The target is UPF0147 protein GQ566_00045, from unclassified Methanosarcinales, and the binder is a nanobody, a single-domain antibody.

Target sequence: MMPMSIKETVEQCNIILDTILNDTSVPRNIRHAADEIKKNLSNENESISFRAATSLNILNKITNDPNMPMHTRTLVWNLASQFEMIAVEE

Starting nanobody: QVQLVESGGGLVQPGGSLRLSCVASGFTSIILIANWFRQAPGKEREFVAGVLRILGRTYYADSVKGRFTVSRDDAKNTVYLQMNSLKPEDTGVYYCKRWLGDLNRFLWGQGTQVTVSS

The structures and the verdicts on binding described here were all computed from predicted models; none was measured. Residues are numbered sequentially along each chain as shown, not by an antibody scheme.

The first candidate carried Gly101Val, in CDR3 of the nanobody, and the substitution was predicted to be harmless, ranking about level with the starting design. In that design, the first reference, the backbone of Gly101 made a hydrogen bond to the target's Asn57. In the candidate that bond was gone, and the valine side chain lay against Asn57 instead. One modest contact probably replaced another. The reference stayed as it was, with glycine at 101.

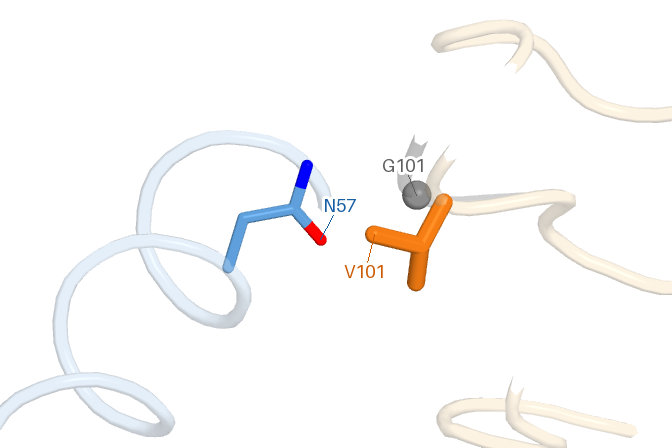
Close-up of Gly101Val, with the old side chain in gray, the new one in orange and the target's Asn57 in blue. The close-ups each come from a single predicted structure, whose polar contacts are dashed; some don't hold up in repeat predictions, and the text doesn't count them.

The next candidate carried Arg53Leu, in CDR2, and the calculation strongly disfavored it. The change swapped a long, charged side chain for a shorter, greasy one. Arg53 had made only slight contact with the target's Asn60, while the leucine version could not be placed on the target with any confidence. So little contact was at stake that the interface does not explain the size of the drop. Arg53 was kept.

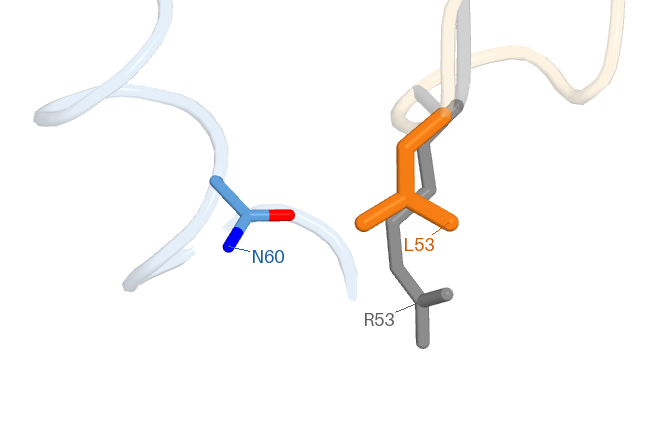
Close-up of Arg53Leu, with the target's Asn60 drawn.

Leu55Lys, also in CDR2, came next and was predicted to be very harmful. Leu55 nestled against the target's Trp77, Ala80, Ser81 and Glu84, and its backbone hydrogen-bonded to Glu84. With lysine the model gave no reliable placement at all. Glu84 might seem to invite a positive charge, but the likely cost was putting a charged group where leucine had rested against Trp77 and Ala80. The reference kept Leu55.

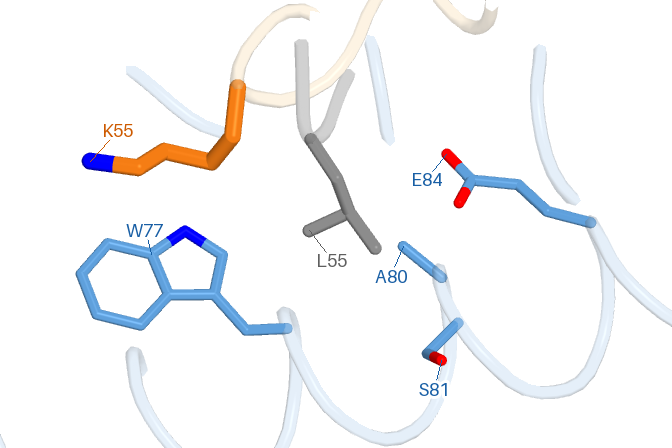
Close-up of Leu55Lys, with the target's Trp77, Ala80, Ser81 and Glu84 drawn.

Leu52Gly, in CDR2, was the next substitution, and this candidate was more likely to bind, by the model. Leu52 had packed against the target's Glu84 and Val88; glycine, with no side chain, merely grazed Glu84. Elsewhere, the binder's Ile33 gave up Ala53 for Glu84 and Val88, and the side chain of Asn35 gained a hydrogen bond to the backbone of Val88. The side chain of Lys97 lost its bond to the backbone of Glu90. A plausible reading is that removing a bulky side chain let its neighbors settle closer to the target. Gly52 was carried forward into a new reference.

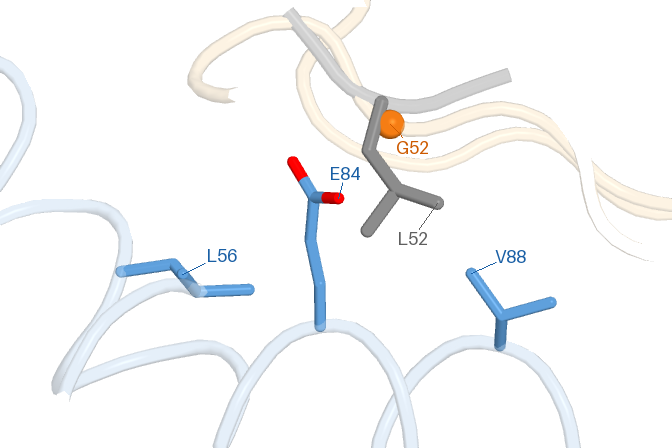
Close-up of Leu52Gly, with the target's Leu56, Glu84 and Val88 drawn.

On that background, Asn104Tyr, in CDR3, made no real difference in the calculation. Asn104 had hydrogen-bonded to the target's Asn57. The tyrosine lost that bond and rested against Thr54 instead. The exchange of a polar contact for a packing one seems to have come out roughly even, which suggests that this position does not depend on asparagine. Asn104 remained in the reference.

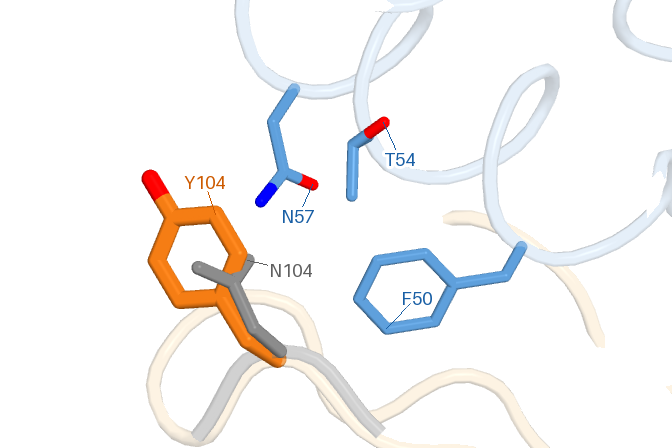
Close-up of Asn104Tyr, with the target's Phe50, Thr54 and Asn57 drawn.

Position 53 came up again with Arg53Tyr, and the substitution was predicted to stabilize the complex. In the current reference the backbone of residue 53 hydrogen-bonded to the target's Glu84; with tyrosine there, only a light touch on Glu84 remained. Nearby, the binder's Leu32 gained packing against Leu56, while Ile33 lost its contact with Glu84. Tyrosine's own contacts do not account for the gain, and the change at Leu32 is at most a partial clue. Tyr53 joined Gly52 in the reference.

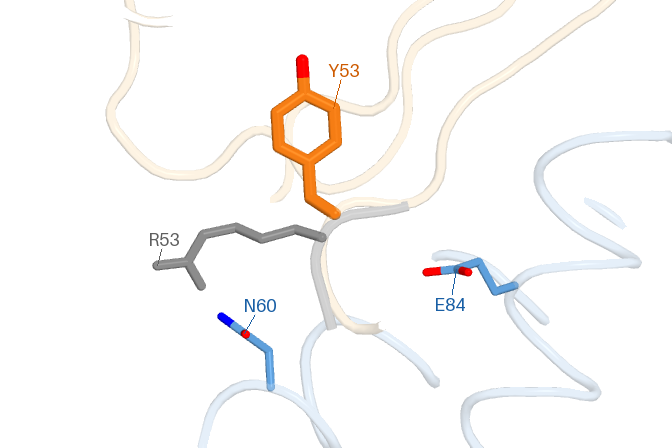
Close-up of Arg53Tyr, with the target's Asn60 and Glu84 drawn.

Gly101Val was then tried on this newer background and was again predicted to be harmless. As before, the hydrogen bond from the backbone of Gly101 to the target's Asn57 gave way to packing by valine on the same residue. This time Leu32 also lost its contact with Asn57, and the side chain of Trp99 lost a hydrogen bond to the backbone of Ala53. Those losses evidently weighed little in the prediction. Gly101 stayed.

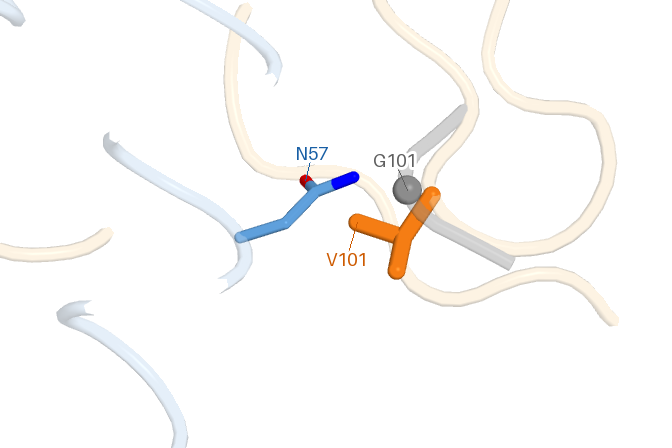
Close-up of Gly101Val on the newer background, with the target's Asn57 drawn.

The following candidate combined Ile33Thr, in CDR1, with Phe106Lys, in CDR3, and the pair was predicted to be harmful. Ile33 had packed against the target's Leu56, Ala87 and Val88; threonine kept the last two but lost Leu56. Phe106 had covered Ser49 and Ala53, whereas the lysine found no lasting partner. Leu32 also lost Leu56 and Asn60. Both substitutions traded a hydrophobic side chain for a more polar one, a likely disadvantage here, but the pair cannot show how the harm was divided. Neither was kept.

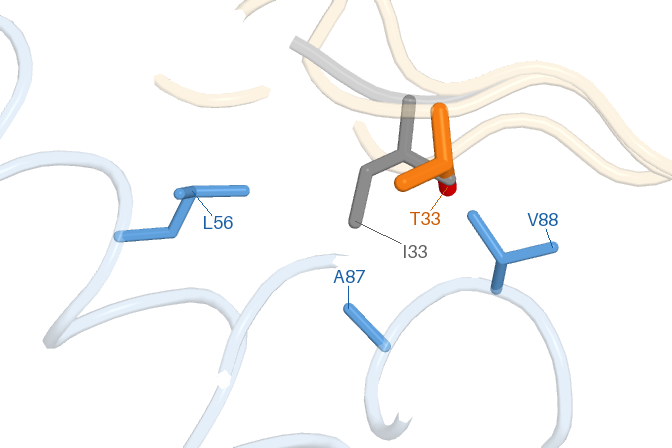
Close-up of Ile33Thr, one of the two substitutions, with the target's Leu56, Ala87 and Val88 drawn.

Another pair, Val51Leu and Tyr53Phe, both in CDR2, left the prediction about where it was. Residue 51 only brushed the target's Val88, with either valine or leucine. Residue 53 only brushed Glu84, with either tyrosine or phenylalanine. Phenylalanine is essentially tyrosine without its hydroxyl, so that group is probably not essential, although a small effect from one substitution could have masked one from the other. The reference kept Val51 and Tyr53.

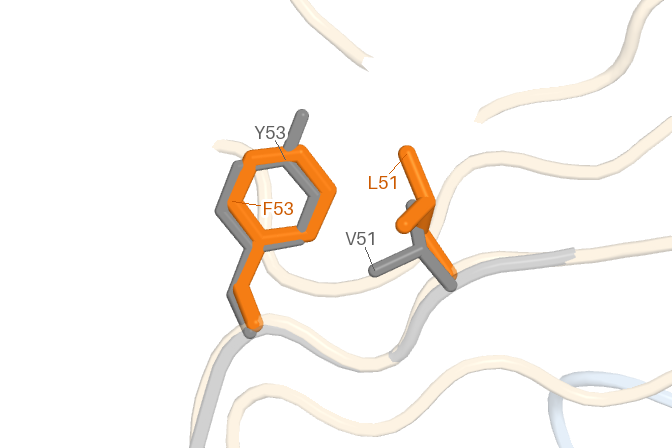
Close-up of Val51Leu and Tyr53Phe; no target residue is close enough to be drawn.

Next came Leu32Arg, in CDR1, together with Arg57Lys, in CDR2, a candidate less likely to bind, by the model. Leu32 had packed against the target's Leu56, Asn57 and Asn60, and the arginine held none of them. At 57, a hydrogen bond to Ser81 was reduced to light contact with Ser81 and Glu84. Ile33 also lost Leu56, Ile54 lost Asn60 and Leu55 lost Ala80, while the backbone of Tyr53 gained a hydrogen bond to Glu84. Putting a charge in place of leucine beside Leu56 is a likely contributor, but the two substitutions were not separated. Both were dropped.

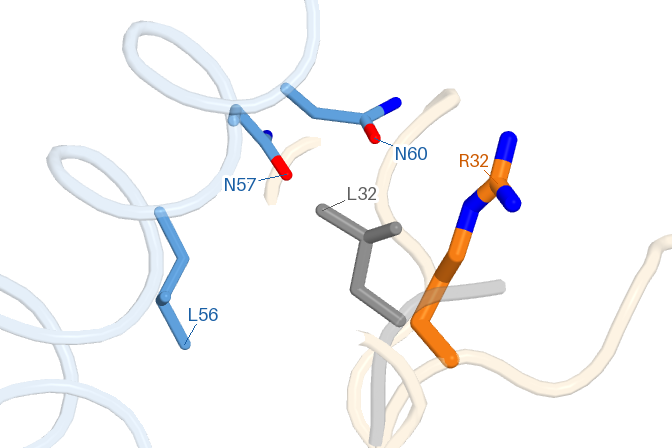
Close-up of Leu32Arg, one of the two substitutions, with the target's Leu56, Asn57 and Asn60 drawn.

Tyr53Leu, in CDR2, followed, and the calculation disfavored it. Tyrosine and leucine alike made only faint contact with the target's Glu84, so the direct contacts say little. The visible change was next door, where Leu32 lost its packing on Leu56, Asn57 and Asn60. Since phenylalanine had been tolerated here, an aromatic ring may be what helps at 53, perhaps by supporting the loops rather than by touching the target. Tyr53 was retained.

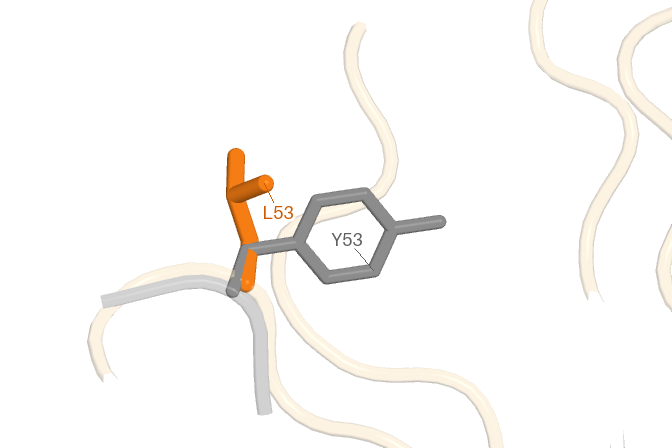
Close-up of Tyr53Leu; no target residue is close enough to be drawn.

Gly52Asn, in CDR2, was the next substitution, and it was predicted to be severely harmful. Gly52 only skimmed the target's Glu84 and Val88, yet with asparagine the model could no longer settle on a way for the nanobody to dock. Together with the earlier gain from replacing leucine by glycine, this suggests that the spot has little room for a side chain, whether greasy or polar. Gly52 stayed in place.

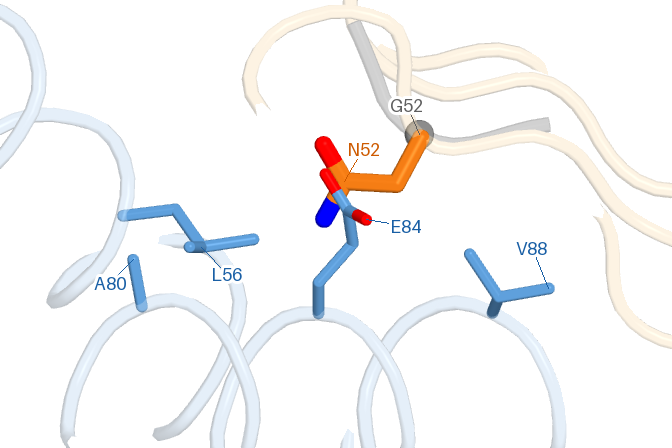
Close-up of Gly52Asn, with the variant laid onto the earlier design's pose and the target's Leu56, Ala80, Glu84 and Val88 drawn.

Ile33Asn, in CDR1, was predicted to destabilize the complex. Ile33 had packed on the target's Leu56, Ala87 and Val88, whereas asparagine touched only Leu56 and Ala87, and lightly. The side chain of Asn35 lost its hydrogen bond to the backbone of Val88, Phe47 lost Glu89, and Leu55 lost its packing on Glu84; Ile54 gained Leu59. The likely reason is that a polar amide is a poor match for this hydrophobic patch. Ile33 was kept.

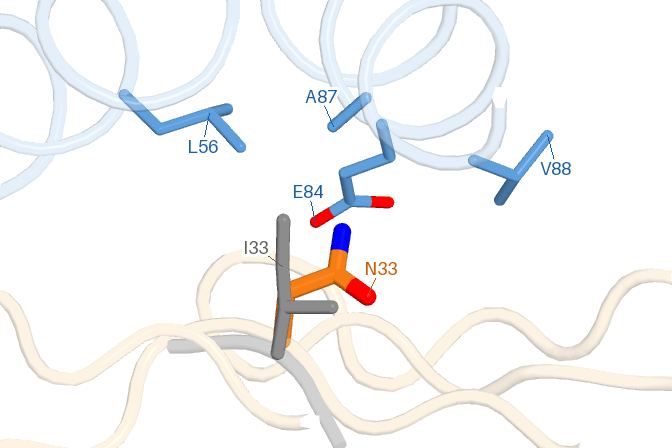
Close-up of Ile33Asn, with the target's Leu56, Glu84, Ala87 and Val88 drawn.

Phe106Thr, in CDR3, also made binding less likely, by the model. Phe106 had packed against the target's Ser49 and Ala53; threonine made no steady contact, and Leu32 lost Leu56 as well. The smaller side chain probably could not fill the space that the aromatic ring had covered. Here the substitution stood alone, so the harm belongs to position 106. Phe106 remained.

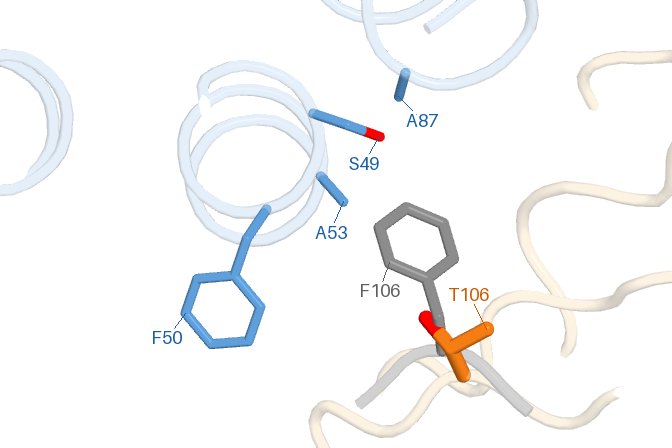
Close-up of Phe106Thr, with the target's Ser49, Phe50, Ala53 and Ala87 drawn.

The next candidate paired Ile54Leu, in CDR2, with Asn104Lys, in CDR3, and the calculation favored it. Ile54 had packed on the target's Leu56 and Asn60; leucine kept Asn60, exchanged Leu56 for Thr63, and preserved the backbone hydrogen bond to Glu84. At 104, the hydrogen bond to Asn57 gave way to light contact with Phe50 and Asn57. Trp99 also lost its side-chain hydrogen bond to the backbone of Ala53. The contacts do not clearly explain the gain, nor can it be assigned to either substitution. Leu54 and Lys104 both entered the reference, beside Gly52 and Tyr53.

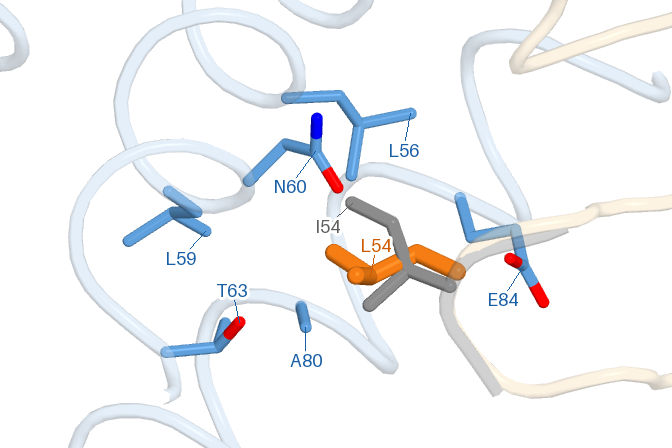
Close-up of Ile54Leu, one of the two substitutions, with the target's Leu56, Leu59, Asn60, Thr63, Ala80 and Glu84 drawn.

Leu32His, in CDR1, was tried on this background and was predicted to be harmful. Histidine held none of leucine's contacts with the target's Leu56, Asn57 and Asn60, and Ile33 lost Leu56 and Ala87. There were gains: Tyr53 formed hydrogen bonds to Asn57 and, through its backbone, to Glu84, and Phe106 reached Phe50. They apparently did not make up for a more polar side chain in leucine's place. Leu32 was kept.

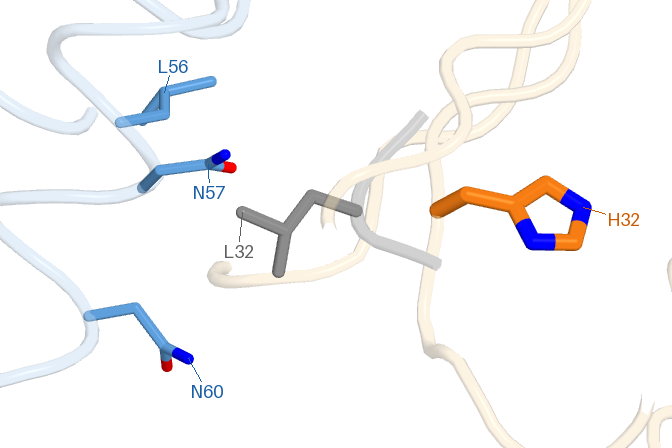
Close-up of Leu32His, with the target's Leu56, Asn57 and Asn60 drawn.

Ile33Arg, in CDR1, was strongly disfavored by the calculation. The arginine side chain hydrogen-bonded to the backbone of the target's Glu84 and packed on Glu84 and Val88, but contact with Leu56 and Ala87 was lost. Lys97 gained a side-chain bond to the backbone of Glu90, while Leu32 lost Leu56, Phe47 lost Glu89, and the backbone of Leu54 lost its bond to Glu84. New polar contacts probably did not repay the cost of a charge in a hydrophobic setting. Ile33 stayed.

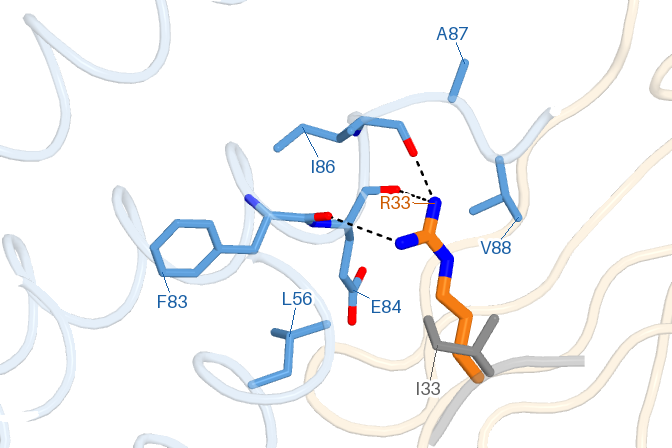
Close-up of Ile33Arg, with the target's Leu56, Phe83, Glu84, Ile86, Ala87 and Val88 drawn.

The overall best was therefore the reference carrying Leu52Gly, Arg53Tyr, Ile54Leu and Asn104Lys, which was predicted to be far better than the starting design.

Final nanobody: QVQLVESGGGLVQPGGSLRLSCVASGFTSIILIANWFRQAPGKEREFVAGVGYLLGRTYYADSVKGRFTVSRDDAKNTVYLQMNSLKPEDTGVYYCKRWLGDLKRFLWGQGTQVTVSS

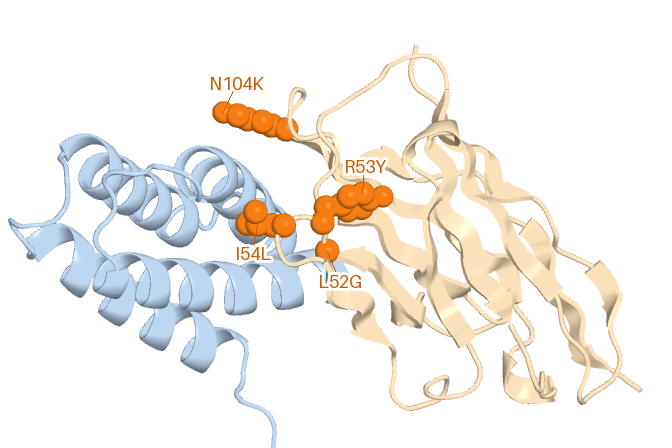
The whole final complex, with the target in pale blue, the binder in pale orange, and the side chains that differ from the start as orange spheres.

For this target, the predictions favor a hydrophobic core on the binder that meets the target's helices. Position 33 wants a greasy side chain against Leu56, Ala87 and Val88: asparagine was harmful and arginine far more so, while threonine was tested only within a harmful pair. Position 32 favors leucine over histidine, and probably over arginine, though arginine came with a second change. Position 55 wants leucine beside Trp77 and Ala80, not lysine, despite Glu84 nearby. Position 106 favors phenylalanine over threonine against Ser49 and Ala53.

Around that core, position 52 favors glycine over both leucine and asparagine, and 53 favors an aromatic residue, with leucine poor on two backgrounds. Leucine at 54 and lysine at 104 are favored only as a pair. Positions 101 and 104 look more forgiving, since valine at the first and tyrosine at the second changed little. Trp99, which packs on Phe50, Ala53, Thr54 and Asn57, and Tyr59, which hydrogen-bonds to Glu84, look important in the final model but were never varied. Above all, the predictions advise against placing charged or strongly polar side chains in the hydrophobic core, even when an acidic residue of the target lies close by.